User: The target is a peptidase M15C domain-containing protein.

Target sequence: MTETLGQKQRRFTRMIGLLIEYAYQNGYELTFGDAYRDPRVHGQVGEKKSYSSAGSLHKQRLAVDFNLFRDGRYLTQTEDHRLLGEYWESLGGAWGGRFNDGNHYSLEHDGRR

Starting antibody Fv: VH: QVQLQQSGPRLVRPSQTLSLTCAISGDSKYNSDLPWSWIRQSPSRGLEWLGRTVLPDGLINDYAVSVKSRITVNPDTSRNQFTLQLNSVTPEDTALYYCARLSPSRNGGISITFAYWGQGTLVTVSS VL: QSALTQPASVSGSPGQSITISCTGTSSDIGGGTYLNWYQQHPDKAPKVLLYEISKRASGVSSRFSGSKSGNTASLTISGLQAEDQADYHCSSFTSSSTWVFGGGTKLTVL

Reply: Every structure and effect on binding here is a prediction, presumably a reasonable guess, but not a measurement.

User: Number each chain sequentially, with H: for heavy, L: for light and no prefix for the target. Would swapping the starting design for the L:Y34H variant improve our hit?

Reply: No, it is a large predicted setback. In CDR-L1, L:Tyr34 hydrogen-bonds to Arg82 and Glu89 and lies against Glu86 and Arg98. With histidine, the antibody cannot be placed reliably, perhaps because the shorter side chain cannot span those partners. The start remains the working design.

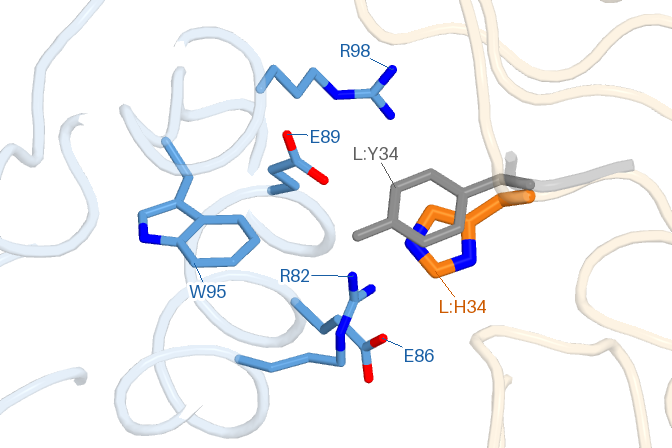
L:Y34H near Arg82, Glu86, Glu89 and Arg98, with the old side chain gray, the new one orange and target residues blue. Only one of the repeated predictions is pictured each time, with dashes for its possible hydrogen bonds; the text follows the consensus of the predictions, so the two can differ.

User: True or false: compared with the working design, H:I112T changes binding very little.

Reply: False; predicted binding deteriorates sharply. H:Ile112 in CDR-H3 rests against Glu86, while the threonine variant has no dependable bound structure. A smaller, more polar side chain probably covers this stretch of helix poorly.

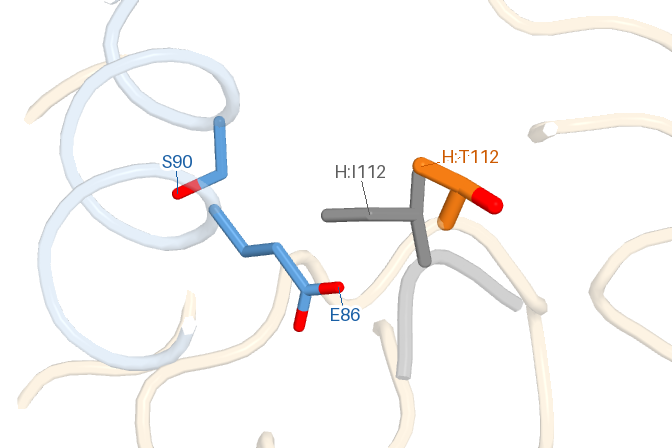
H:I112T beside target Glu86 and Ser90.

User: How would binding shift if the binder took on L:Y34E?

Reply: It would likely weaken. Tyrosine's hydrogen bonds and packing give way to an uncertain arrangement. Glutamate lacks the ring and would bring negative charge near Glu86 and Glu89, though the contacts don't explain why it costs less than histidine.

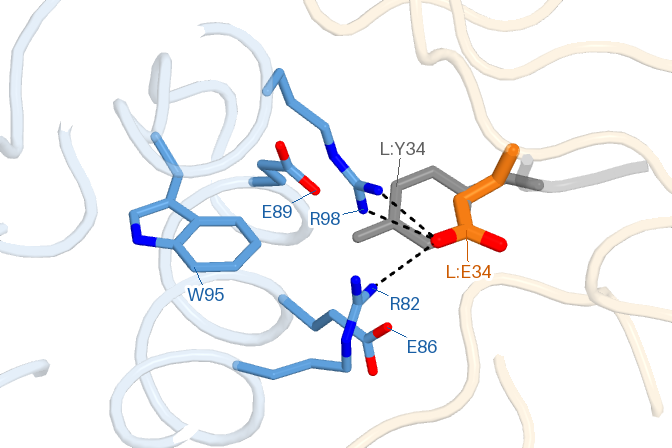
L:Y34E among target Arg82, Glu86, Glu89 and Arg98.

User: Would you keep the H:D57Q variant or drop it?

Reply: Drop it; modelled binding suffers badly. H:Asp57 in CDR-H2 forms a salt bridge with Arg14, and no convincing complex emerges with glutamine. An amide can hydrogen-bond but is neutral, which suggests the negative charge matters here.

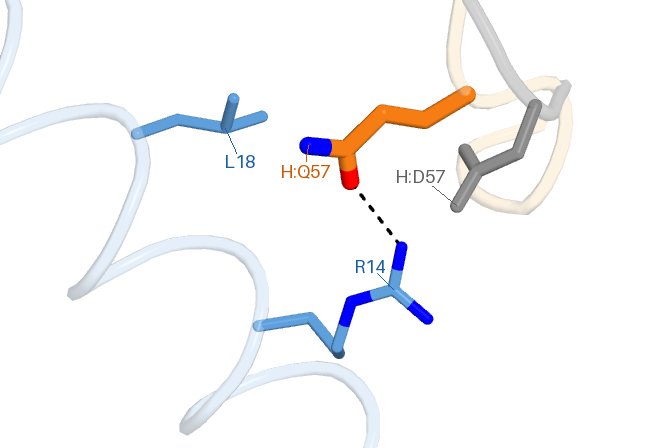
H:D57Q beside target Arg14 and Leu18.

User: Would swapping the working design for H:S105L improve our hit?

Reply: No, it is predicted to be a lateral change. H:Ser105 in CDR-H3 only grazes Leu83, and leucine finds no lasting partner. Elsewhere, H:Ile110 gains packing against Arg82 and L:Gly31 a backbone hydrogen bond to Arg98, without a net benefit. Serine stays.

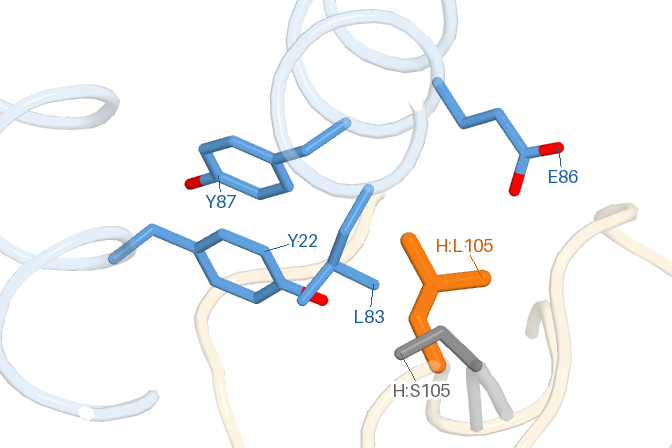
H:S105L with target Tyr22, Leu83, Glu86 and Tyr87.

User: True or false: H:I60F makes little difference to binding.

Reply: False; computed binding deteriorates. H:Ile60 in CDR-H2 nestles against the hydrophobic pair Met15 and Leu18, whereas the phenylalanine variant's placement is uncertain. Both side chains are nonpolar, so the trouble may be the size and shape of the ring.

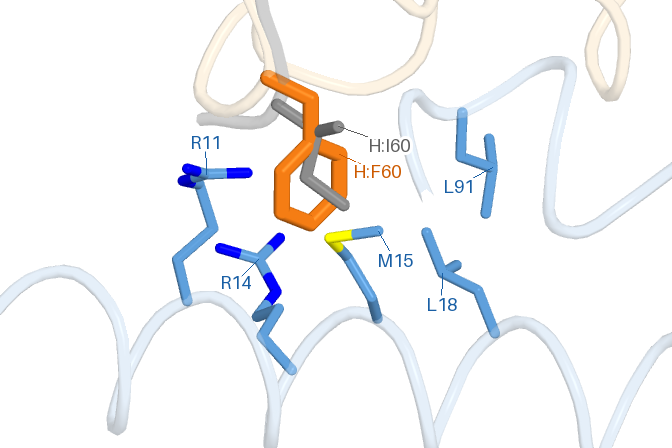
H:I60F near target Arg14, Met15, Leu18 and Leu91.

User: How would binding shift with L:S97L?

Reply: It would likely weaken a great deal. L:Ser97 in CDR-L3 sits against Gly92 and hydrogen-bonds to the backbone of Gly93. Leucine yields no trustworthy docking. It is bulkier and lacks a hydroxyl, which plausibly prevents such a close approach to this target loop.

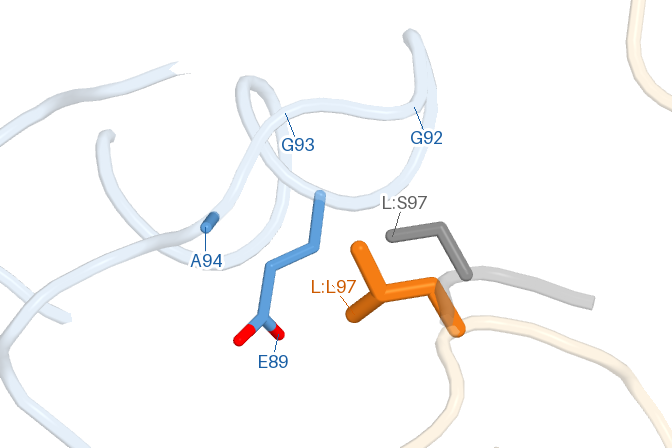
L:S97L beside target Glu89, Gly92 and Gly93.

User: Would you keep H:R106K or drop it?

Reply: Either way; predicted binding hardly shifts. H:Arg106 in CDR-H3 has no consistent target partner, and lysine merely brushes Asn26. The change preserves the positive charge at a seemingly peripheral position. The working design retains arginine.

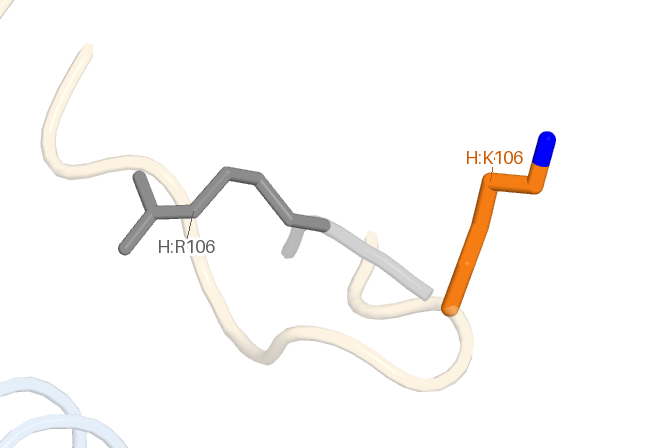
H:R106K, with no target residue close enough to be drawn.

User: Would the H:S111K variant improve on the working design?

Reply: No, the prediction is a major setback. H:Ser111 in CDR-H3 makes only glancing contact with Glu86. Lysine might seem a natural partner for that acid, yet it leaves the binding mode unresolved. Crowding is possible, but so light a contact doesn't explain the loss.

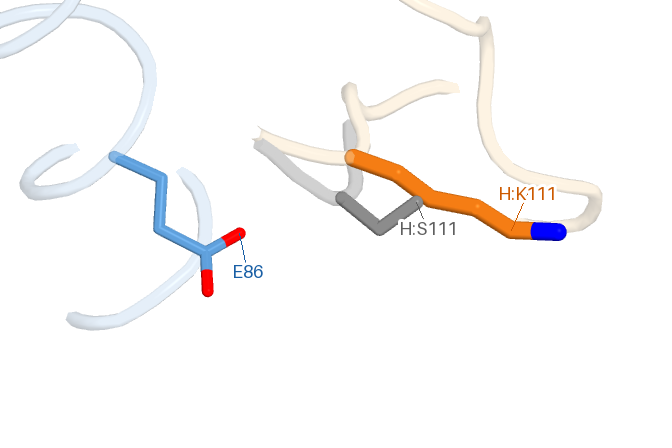
H:S111K next to target Glu86.

User: True or false: compared with the working design, H:I112M changes binding very little.

Reply: False; predicted binding improves. Where isoleucine meets Glu86, methionine lies against both Glu86 and Ser90, a helical turn apart. Its longer, flexible side chain probably follows the surface better, although L:Tyr34 loses its packing against Arg98. This variant becomes the working design.

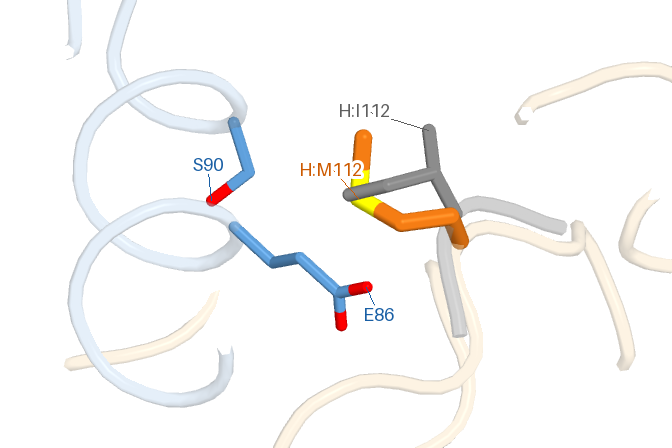
H:I112M beside target Glu86 and Ser90.

User: How would binding shift if that design took on L:Y34M?

Reply: It would likely weaken severely. L:Tyr34 still leans on Glu86 in the working design, and with methionine the complex is poorly defined. Taken with histidine and glutamate, this suggests the site favors tyrosine's combination of ring, reach and hydroxyl.

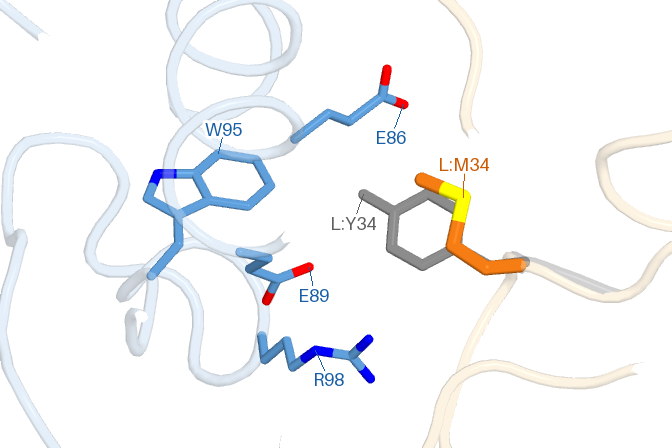
L:Y34M among target Glu86, Glu89, Trp95 and Arg98.

User: Would you keep the H:M112Y variant or drop it?

Reply: Drop it; binding is expected to suffer greatly. Methionine fits along Glu86 and Ser90, but tyrosine produces no reliable fit. Its broad, rigid ring may be too much for a spot where threonine seems too little.

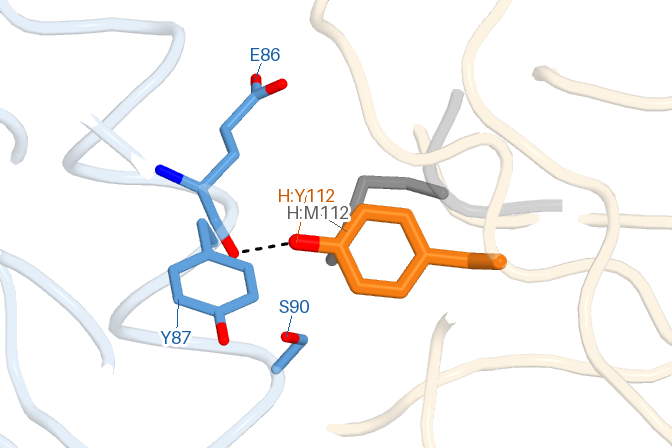
H:M112Y near target Glu86, Tyr87 and Ser90.

User: Would swapping the working design for H:P35Y improve our hit?

Reply: No, it is a steep setback in the predictions. H:Pro35 in CDR-H1 presses against Ser90, and the tyrosine variant has no clear position on the target. Proline is compact and restrains the backbone, so tyrosine could crowd the helix, reshape the antibody loop, or both.

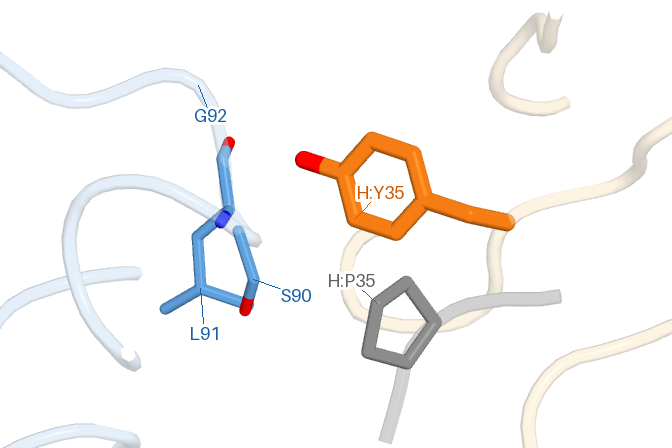
H:P35Y beside target Ser90, Leu91 and Gly92.

User: True or false: H:P104V leaves binding much as it is.

Reply: False; modelled binding improves. H:Pro104 in CDR-H3 makes no persistent target contact, while valine settles against Tyr87. Its branched, nonpolar side chain presumably suits the aromatic ring. The working design now carries H:P104V+H:I112M.

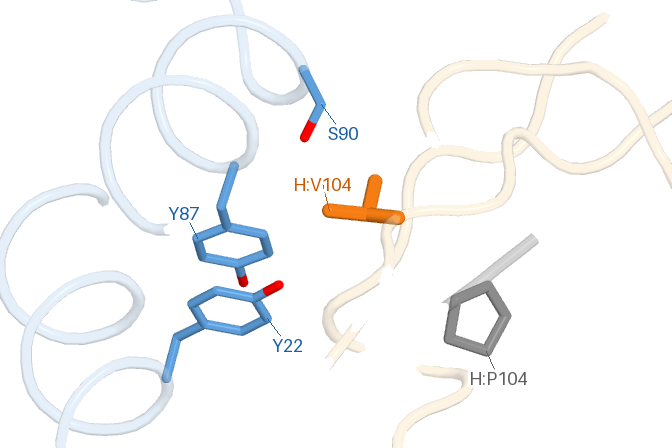
H:P104V with target Tyr22, Tyr87 and Ser90.

User: How would binding shift if the binder took on H:D33L?

Reply: It would probably strengthen. H:Asp33 in CDR-H1 hydrogen-bonds to Tyr87 through its backbone. Leucine keeps that bond and adds packing against Glu21 and Tyr22, and removing a negative charge near Glu21 may also help. H:Tyr30 gains contact with Tyr22, while H:Val54 lets go of Leu91, and H:Leu55 of Arg14 and Leu18. The change joins the working design.

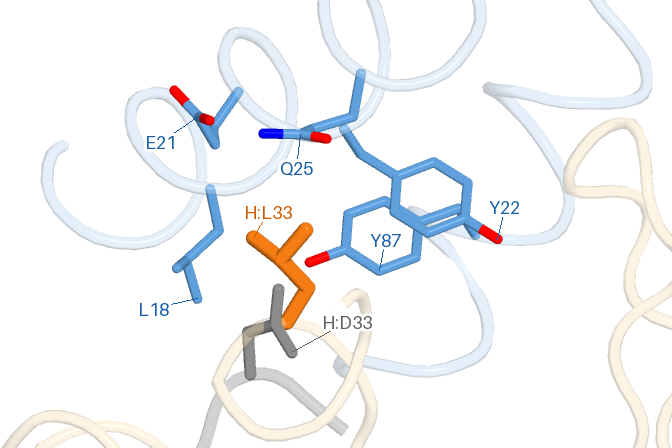
H:D33L near target Leu18, Glu21, Tyr22 and Tyr87.

User: Which design ranks best overall?

Reply: H:D33L+H:P104V+H:I112M, which is predicted to bind far better than the start, with a confidently modelled interface.

Its sequence: VH: QVQLQQSGPRLVRPSQTLSLTCAISGDSKYNSLLPWSWIRQSPSRGLEWLGRTVLPDGLINDYAVSVKSRITVNPDTSRNQFTLQLNSVTPEDTALYYCARLSVSRNGGISMTFAYWGQGTLVTVSS VL: QSALTQPASVSGSPGQSITISCTGTSSDIGGGTYLNWYQQHPDKAPKVLLYEISKRASGVSSRFSGSKSGNTASLTISGLQAEDQADYHCSSFTSSSTWVFGGGTKLTVL

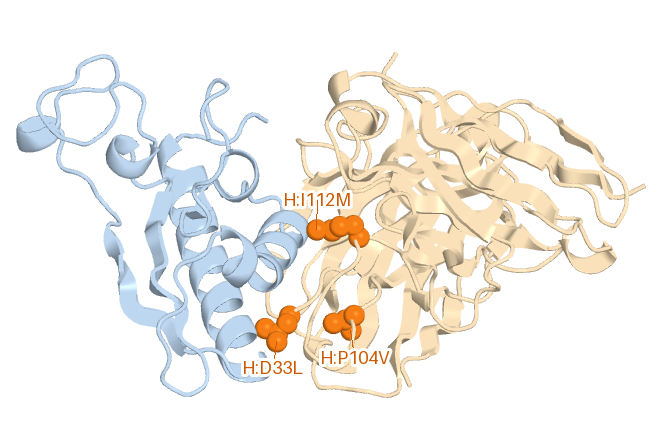
The whole final complex, with the target pale blue, the binder pale orange and side chains that differ from the start as orange spheres.

User: What does this target want from a binder?

Reply: The predictions favor medium-sized nonpolar side chains against its helices: leucine at H:33 on Glu21 and Tyr22, isoleucine at H:60 on Met15 and Leu18, and methionine at H:112 along Glu86, Glu89 and Ser90. Valine is favored at H:104, though its Tyr87 contact is not a steady feature of the final complex.

Around these, they favor aspartate at H:57 for Arg14, tyrosine at L:34 for Glu86, Glu89 and Arg98, compact proline at H:35 against Ser90, and small, polar serine at L:97 beside Gly92.

They argue against replacing L:Tyr34, neutralizing H:Asp57, putting aromatic rings at H:35, H:60 or H:112, shrinking H:112 to threonine, or using leucine at L:97 or lysine at H:111. The changes tried at H:105 and H:106 make little predicted difference.